A minibinder against a PEGA domain

The binder covers a surface of a PEGA domain-containing protein from Pseudomonadota where several strands meet the neighbouring loops. This surface offers nonpolar side chains, exposed backbone groups and a few charges.

Target sequence: MEFVIVSYPARRPVYVDGDLCGYTNEVLQMDAGTHKFTLAPPEDCDPICCEVMVKGTTVLLPMKVAFIKKW

Starting design: GKSIGMRTVDDFIRFLNDPEVKRDIAREIRRDPDAAEKSAENWRIVIEMNYGRRELEELRRRIREAMRGKSPPERAFMEELIELIEEILRELQ

Computed backbone of the complex, before any changes:
Amino acid sequence: MEFVIVSYPARRPVYVDGDLCGYTNEVLQMDAGTHKFTLAPPEDCDPICCEVMVKGTTVLLPMKVAFIKKW
Amino acid sequence: GKSIGMRTVDDFIRFLNDPEVKRDIAREIRRDPDAAEKSAENWRIVIEMNYGRRELEELRRRIREAMRGKSPPERAFMEELIELIEEILRELQ
């Protein structure tokens, strides 16, 4: 069981491998492995998608996946 | 996957009081005494992005109350959270 924070300057639904997982700026739980992260439309973020190997995390030290607002 | 809900102050306090969460945090800090400080970057994101001034003041108070009777590693994380909250409150003034 791994823990991830997807950061973004607004609350936005987060999709992991095409499935709704939760929201930005919250702690998300998922299995270890490579996951593809996207935010719900609009596509105002950079990157548009992010594929990351998720392992070795704890609830105290989650992995950060950052999205930046382009506009 | 699923989310640990962090929208309200009550949500955050419920998270801190979860026995599995407390156990996991304490285990990590005992293994690595710097872990609480290392966690600050990520936990600042959660706190700063979900709470305004009023919620931060309440969260600080409730974290201080929750620290009573906690083990030293649990208190170390809670002290880090209080420091983060105080930093953010100073920036909002």
């Amino acid at each position: 069981m791994e823990f991830v924070i997807v950061s973004y300057p607004a609350r936005r639904p987060v999709y992991v491998d095409g499935d709704l997982c939760g929201y930005t700026n919250e702690v998300l739980q998922m299995d270890a492995g490579t996951h593809k992260f996207t935010l719900a439309p609009p596509e105002d973020c950079d990157p548009i998608c992010c594929e990351v190997m998720v392992k070795g995390t704890t609830v105290l030290l989650p992995m950060k996946v950052a999205f930046i607002k382009k506009w | 996957g699923k989310s640990i809900g962090m929208r309200t102050v009550d949500d955050f306090i419920r998270f801190l009081n979860d026995p599995e969460v407390k156990r996991d945090i304490a285990r990590e800090i005992r293994r690595d005494p710097d872990a609480a400080e290392k966690s600050a970057e990520n936990w600042r994101i959660v706190i700063e992005m979900n709470y305004g001034r009023r919620e931060l003041e309440e969260l600080r108070r409730r974290i201080r109350e929750a620290m009573r009777g906690k083990s030293p590693p649990e208190r170390a994380f809670m002290e880090e959270l209080i420091e983060l909250i105080e930093e953010i409150l100073r920036e909002l003034q």

All structures and outcomes here are computed, and none has been tested in the laboratory.

The 93-residue binder lays its N-terminal loop along target C21, E26, V27 and Q29. Side chains from several of its helices gather around target V59 and L60, while helix 3 runs past target P62, K64, I5, S7 and N25. Each step edits the baseline, the best design so far, and is compared with it.

Step 1. E41Y is predicted to diminish binding. Binder E41, in helix 3, forms a salt bridge with target K64, whereas the uncharged tyrosine only grazes that lysine. Binder I4, N42 and W43 also lose their hydrogen bonds to the backbone of target V27, P62 and L60, respectively, although new contacts form with target V59. The disturbance thus reaches well beyond the edited residue, and the edit is dropped.

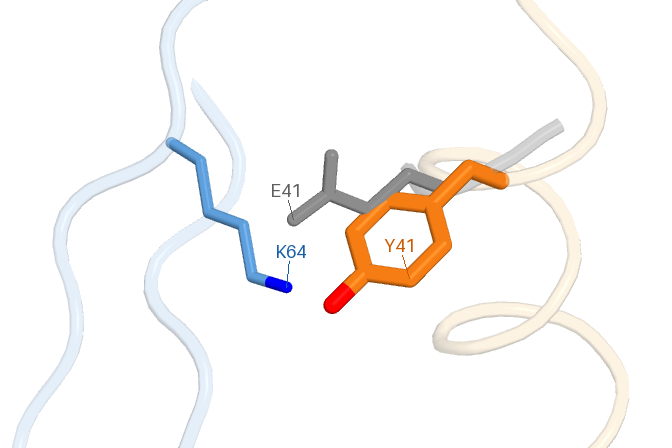
E41Y beside target K64, with the old side chain in gray, the new one in orange and the target in blue. In every panel, a dashed line is a polar contact in that particular model; a bond that most other predictions lack is treated as absent in the text.

Step 2. With E41D, computed binding stays about level. Aspartate keeps the negative charge but is one methylene shorter, and it makes no lasting contact with the target. The salt bridge to target K64 therefore seems dispensable, and its loss alone is unlikely to explain step 1. The baseline retains E41.

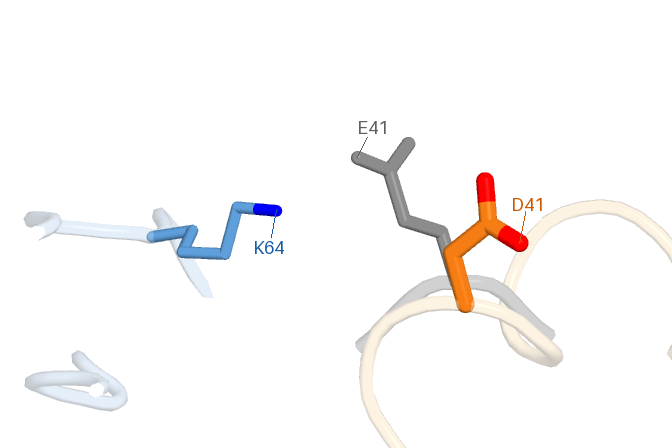
E41D and target K64.

Step 3. R7K leaves predicted binding essentially unchanged. Binder R7, in the N-terminal loop, rests against target R11, bringing like charges close together. Lysine still packs there and avoids the close approach of the charges, but this brings no evident benefit. R7 stays.

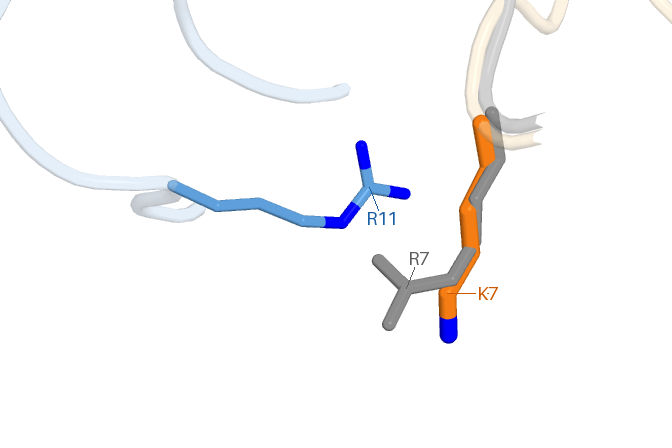
R7K and target R11.

Step 4. Computed binding goes down with E41Q. Glutamine is nearly the size of glutamate but is neutral, and it merely brushes target K64. Binder N42 and W43 again lose their hydrogen bonds to target P62 and L60, with W43 turning to the backbone of V59, and binder I45 leaves target S7. Since aspartate is tolerated while glutamine and tyrosine are not, a negative charge here may help position helix 3 even without a salt bridge. The edit is discarded.

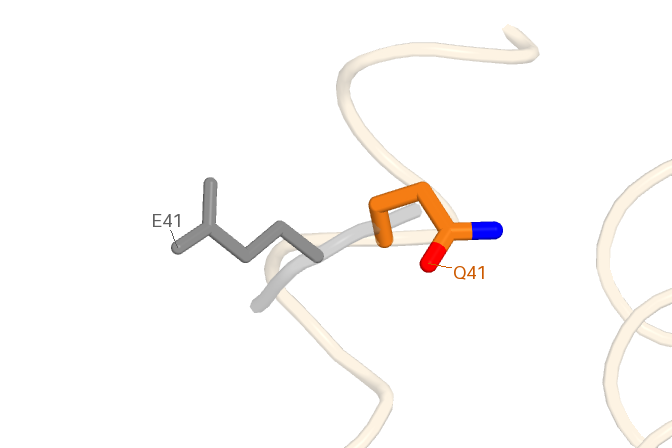
E41Q, with the old binder laid onto the new pose and no target residue near enough to be drawn.

Step 5. K2Q/M6Y/I45M/M49I is predicted to diminish binding sharply. In the baseline's loop, K2 pairs its backbone with target Q29, and M6 lightly touches E26 and V27. In helix 3, I45 packs against target S7, N25 and K64, and M49 against P9 and N25. The variant has no reliable placement on the target, so there are no new contacts to interpret and no single edit can be blamed. None is kept.

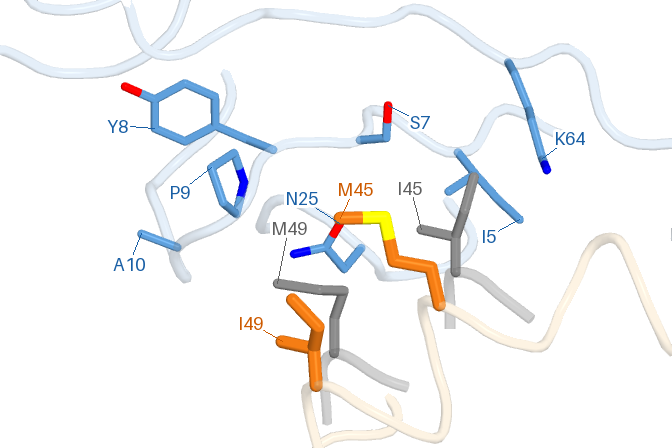
I45M/M49I among target I5, S7, P9, N25 and K64.

Step 6. M6Y/E28Y/E41D lowers computed binding. Locally, the tyrosines look useful. Binder Y6 packs against target E26 and V27 and hydrogen-bonds to the V27 backbone, while Y28 in helix 2 adds target T58 to the L60 and L61 contacts of E28. However, binder I4 loses both its packing and its backbone bond with V27, N42 loses its bond to P62, and D41 gives up the salt bridge. Because E41D alone is neutral, the tyrosines are the likelier cause, perhaps by displacing existing contacts. The baseline stands.

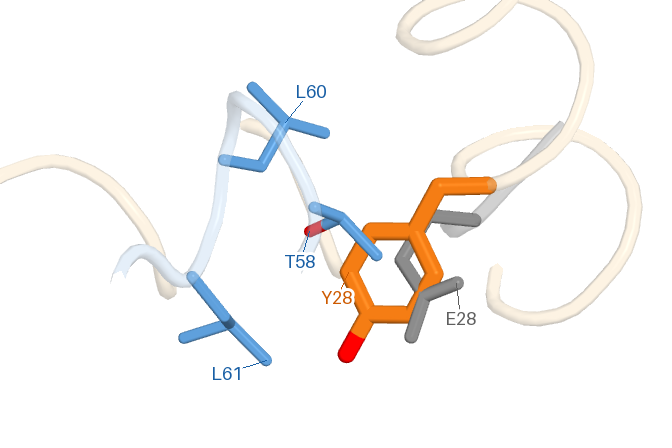
E28Y with target T58, L60 and L61.

Step 7. V46T sends computed binding far down. Binder V46, in helix 3, packs against target I5, and with threonine in its place no dependable pose emerges. The two side chains have almost the same shape, but threonine replaces a methyl group with a hydroxyl. A plausible reading is that this site is strictly nonpolar, and that burying a hydroxyl beside isoleucine costs hydration with nothing in return. Valine remains.

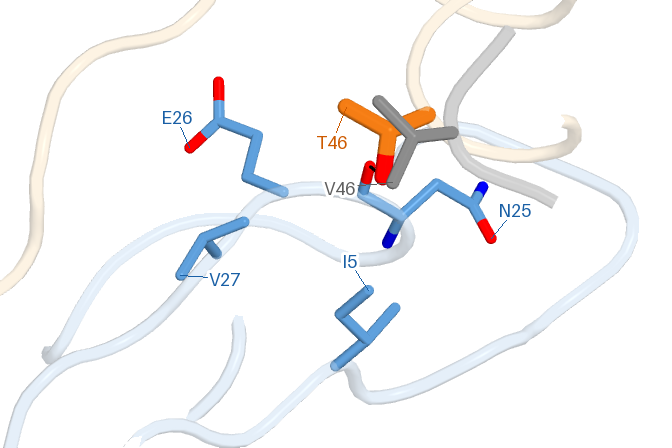
V46T near target I5, N25, E26 and V27.

Step 8. R7N is predicted to diminish binding. Asparagine removes the like-charge pairing with target R11 and forms a hydrogen bond to it, which looks like good chemistry. Yet the packing against R11 goes, as do the bonds from binder N42 and W43 to the target backbone. Taken with step 3, this suggests that a long side chain matters more here than relief of repulsion. The edit is set aside.

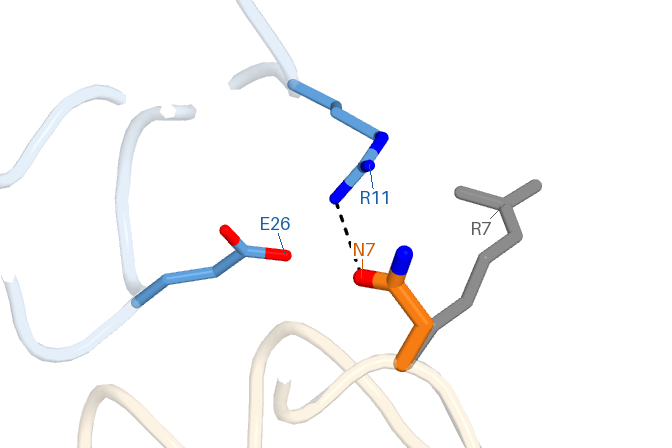
R7N with target R11 and E26.

Step 9. Under I4K/F15I/A35R, computed binding falls. Binder I4 packs against target F3, V27 and Q29 and pairs with the V27 backbone, whereas K4 only skims C21. In helix 1, the smaller I15 loses the firm contact of F15 with target V59. R35 in helix 3 gains packing on target L61, but the loop bonds from binder K2 to Q29 and from S3 to E26 disappear. Placing a charge at a nonpolar anchor may have loosened the loop, though the edits are not tested separately. All are dropped.

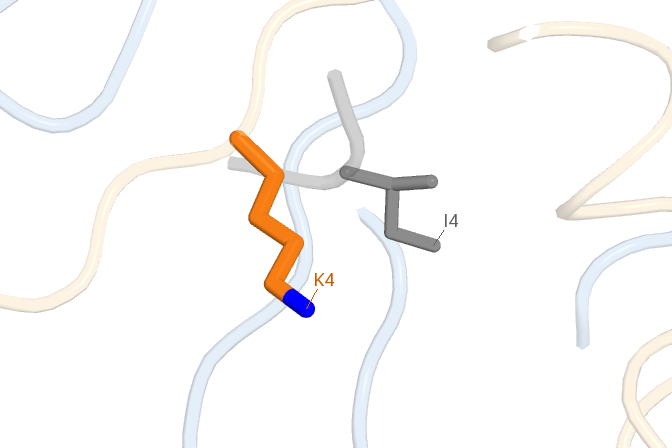
I4K, with the old binder superimposed on the new pose and no target residue within drawing range.

Step 10. D24E makes no appreciable difference to predicted binding. This helix 2 position lies at the rim of the interface, where aspartate and glutamate alike barely reach target V59. The charge is conserved and the extra length finds no partner, so the baseline keeps D24.

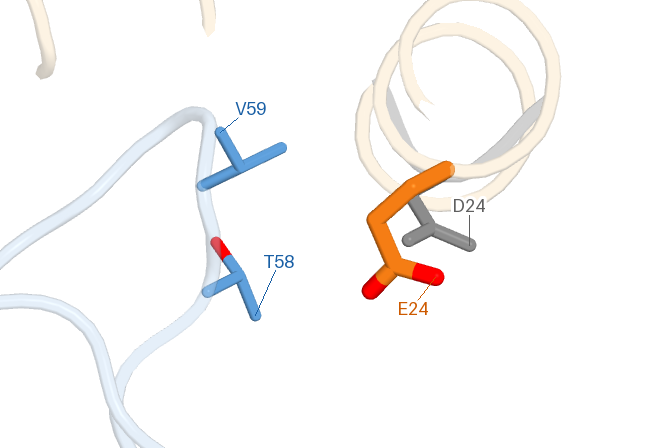
D24E near target T58 and V59.

Step 11. Computed binding holds steady with G1S. The binder's terminal glycine makes glancing contact with target L20, C21 and Q29, and serine settles against C21. A small contact at a presumably mobile chain end seems to count for little. The edit is not adopted.

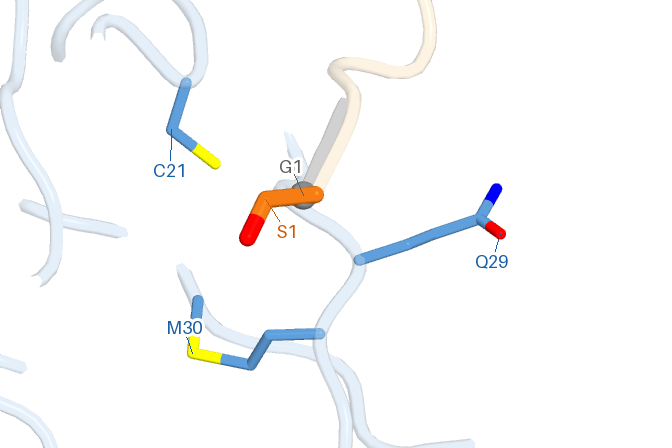
G1S with target C21, Q29 and M30.

Step 12. F15M/E28Q/I45Q is predicted to diminish binding greatly. Binder M15 fails to hold the contact of F15 with target V59, and Q28 moves from target L60 and L61 to T58. Q45 trades the packing of isoleucine against S7, N25 and K64 for a hydrogen bond to N25. Binder N42 and W43 lose their bonds to the target backbone, while V21 and D24 pick up contacts around target T58 and V59. Packing lost in several places probably outweighs these gains, and the baseline is retained.

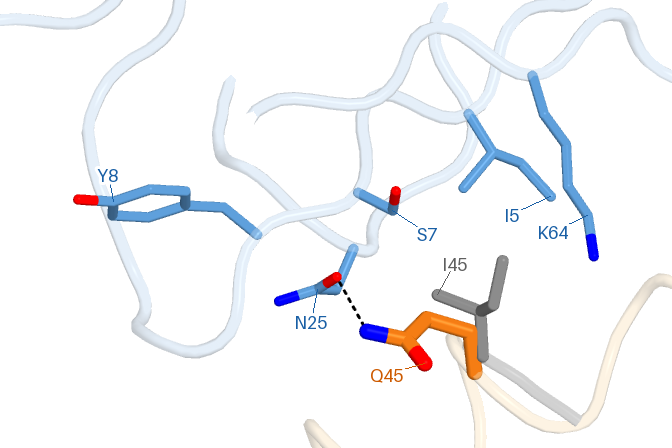
I45Q among target I5, S7, Y8, N25 and K64.

Step 13. Computed binding goes down with M6L/A36Q/F77Y. Binder L6 remains marginal to target V27, and Q36 in helix 3 loses the light touch of alanine on L60. Y77 in helix 5 still packs against target L60, but its surroundings change: binder I29 leaves L60, S39 bonds to the L60 backbone, and W43 switches its bond from L60 to V59. The added polar groups may unsettle the pocket around this leucine. These edits are not carried forward.

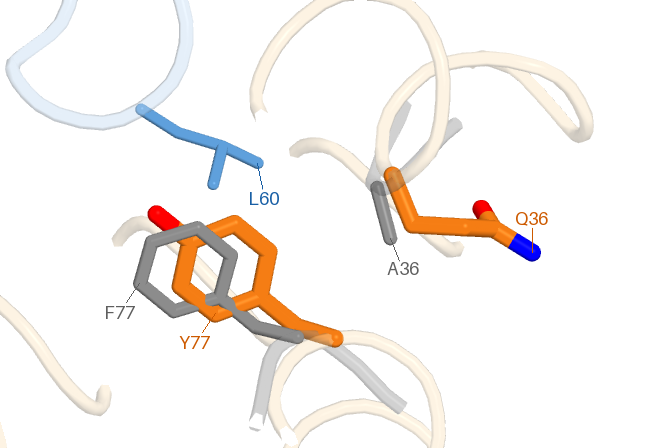
F77Y/A36Q around target L60.

Step 14. K2M/R7K/A36E/N42E brings a steep fall in computed binding, and the complex can no longer be modelled with confidence. In the baseline, binder K2 and R7 meet target Q29 and R11, A36 borders L60, and N42 packs against P62 and bonds to its backbone. R7K alone is harmless, which directs suspicion to the other edits. Glutamates beside nonpolar L60 and P62 could be costly to bury, but neither is tested alone. The set is discarded.

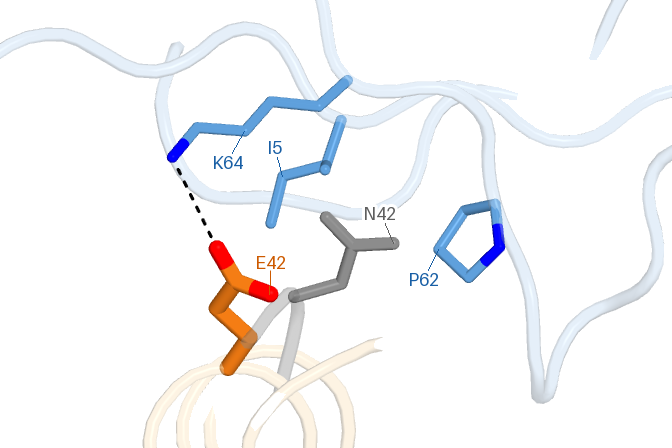
N42E with target I5, P62 and K64.

Step 15. K2L/S3R/F15W is predicted to diminish binding. Binder R3 packs against target C21, G22 and Y23 and forms a salt bridge with E26, but it also approaches the positive R11. The backbone bonds from binder positions 2 and 3 to target Q29 and C21 vanish, although L2 still packs on Q29. W15 preserves the contact with V59, while binder N42 loses its bond to P62. The new side-chain contacts apparently do not repay the lost hydrogen bonds, and the baseline stays.

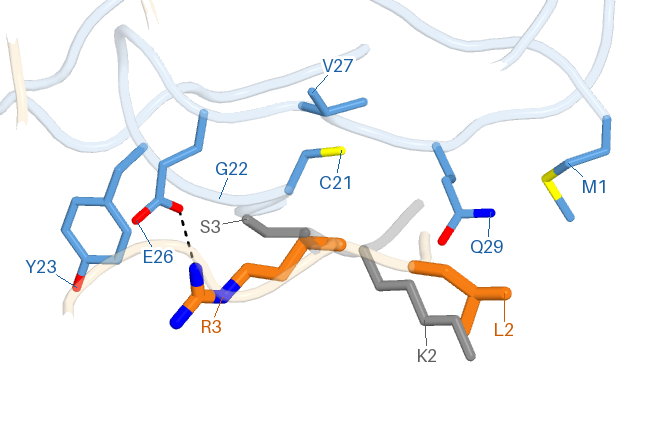
S3R/K2L along target C21, G22, Y23, E26 and Q29.

Step 16. K2M/S3W/E41W also takes computed binding down. Binder W3 spreads over target C21, G22, Y23 and L28 and keeps a hydrogen bond to E26, but the backbone pairing with C21 is gone, and M2 hardly reaches Q29. W41 loses the salt bridge to K64. The changes at binder N42, W43 and I45 repeat those of step 4, so removing the charge at position 41 may contribute. Nothing is carried forward.

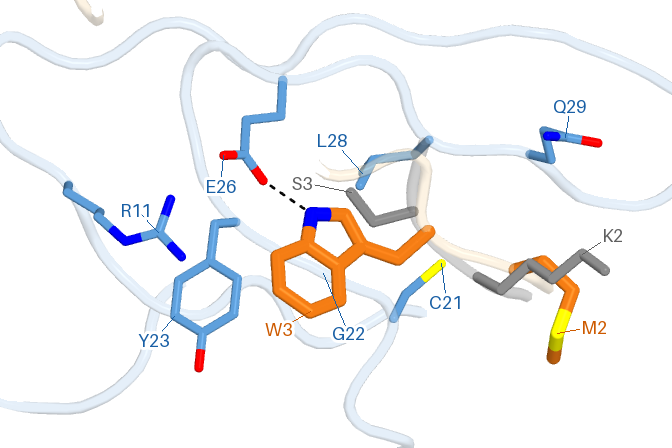
S3W/K2M along target C21, G22, Y23, E26, L28 and Q29.

Step 17. I45P is predicted to boost binding. Proline keeps the contact of isoleucine with target S7 but gives up those with N25 and K64, and the backbone of binder E41 gains a hydrogen bond to K64. This is unusual within a helix, because proline cannot donate the normal hydrogen bond to the carbonyl four residues earlier. Here that carbonyl belongs to E41, so the edit may free it to accept a bond from the target. The variant becomes the baseline.

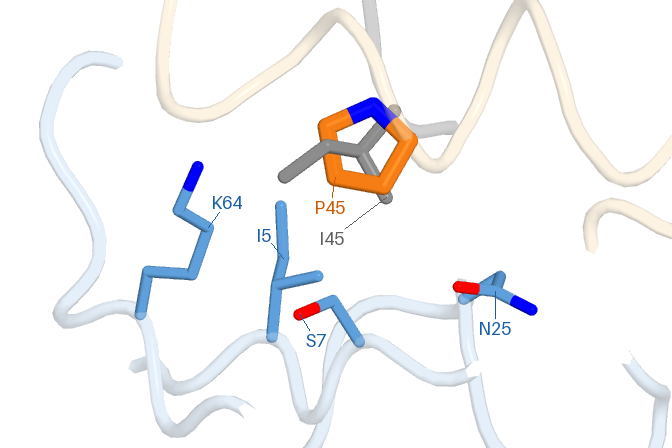
I45P among target I5, S7, N25 and K64.

Step 18. Computed binding goes up with G1N/G5P/N42A/E86D. Binder N1 packs against target C21, P5 stays at the fringe of E26, and D86 in helix 5 remains away from the target. A42 keeps the packing on target P62 without asparagine's hydrogen bond, so that bond, lost in many earlier steps, is not required. Binder E41 now makes a salt bridge with K64, while S3 loses its bond to E26. Proline may stiffen the loop and alanine may stabilize helix 3, but their separate effects are unknown. All four edits join the baseline.

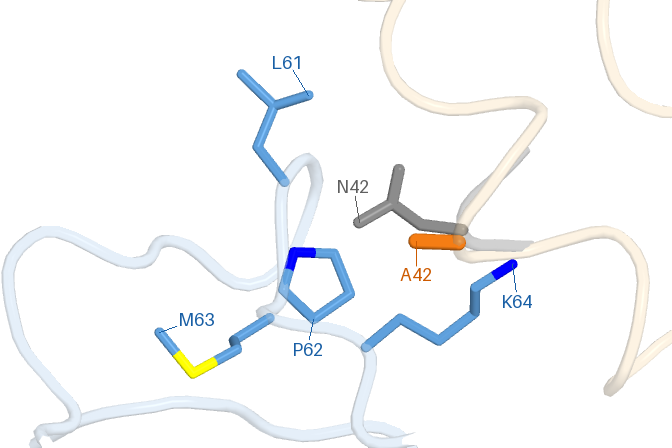
N42A beside target L61, P62, M63 and K64.

Step 19. D24A/E37R/M49N raises computed binding. Binder A24 still only grazes target V59, and position 37 in helix 3 has no stable target contact before or after. Where M49 packs against target P9 and N25, N49 stays against N25 and forms hydrogen bonds to it and to the Y8 backbone. Binder P45 adds packing on I5 and K64, although S3 loses its backbone bond to C21, M6 its packing on V27, and W43 its packing on I5. An amide suited to this polar patch is a plausible source of the gain, but the accompanying edits also change the binder's charge and may contribute. All three are kept.

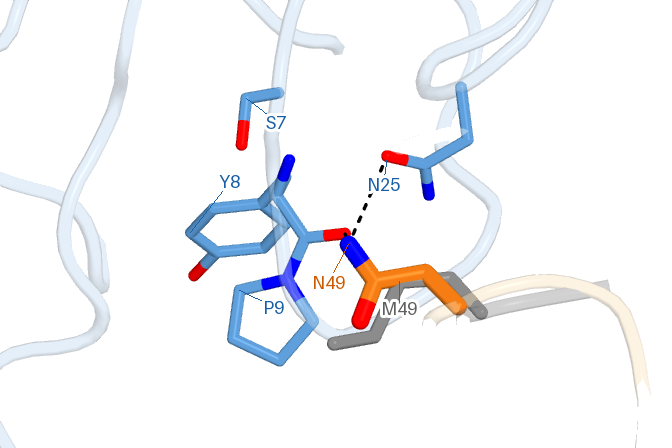
M49N with target S7, Y8, P9 and N25.

The best design is that of step 19, which carries G1N/G5P/D24A/E37R/N42A/I45P/M49N/E86D. Its predicted binding is far better than that of the starting design, and its interface is modelled with confidence.

Final design: NKSIPMRTVDDFIRFLNDPEVKRAIAREIRRDPDAARKSAEAWRPVIENNYGRRELEELRRRIREAMRGKSPPERAFMEELIELIDEILRELQ

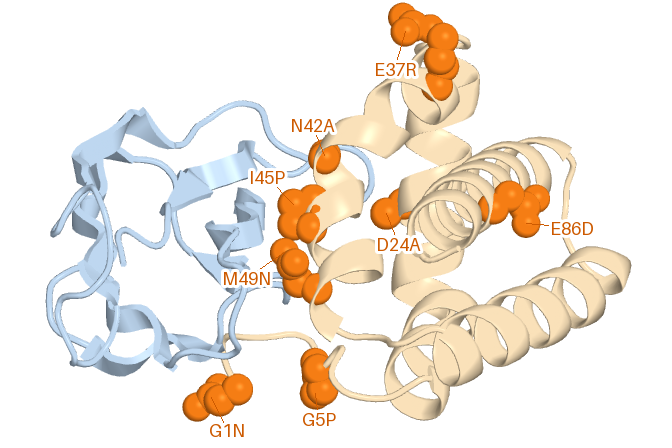
The final complex, with the target in pale blue, the binder in pale orange and side chains that differ from the start as orange spheres.

The predictions favor a binder that encloses target L60, here with I25, E28, I29, S39 and F77, while W43 bonds to the L60 backbone and packs against V27. Nearby, an aromatic residue at binder position 15 covers target V59. The N-terminal loop is best left paired with the backbone of target Q29 and V27 through positions 2 and 4, with a nonpolar side chain at 4 and a long one at 7 to lie against target R11.

Along helix 3, the models favor an acidic residue at 41, though it need not form a salt bridge, and proline at 45 against target I5, S7 and K64. Valine at 46 supplies a nonpolar partner for target I5. Alanine at 42 against P62 and asparagine at 49 beside Y8 and N25 belong to favorable combinations, and N50 adds a bond to the N25 backbone.

The predictions most clearly disfavor a hydroxyl at binder position 46, glutamine or tyrosine at 41, and asparagine at 7. On the less direct evidence of combined edits, they also discourage a charge at 4, bulky residues at 3 and added polar groups around target L60. Extra contacts are not in themselves expected to help, particularly when they displace the packing and backbone bonds already in place.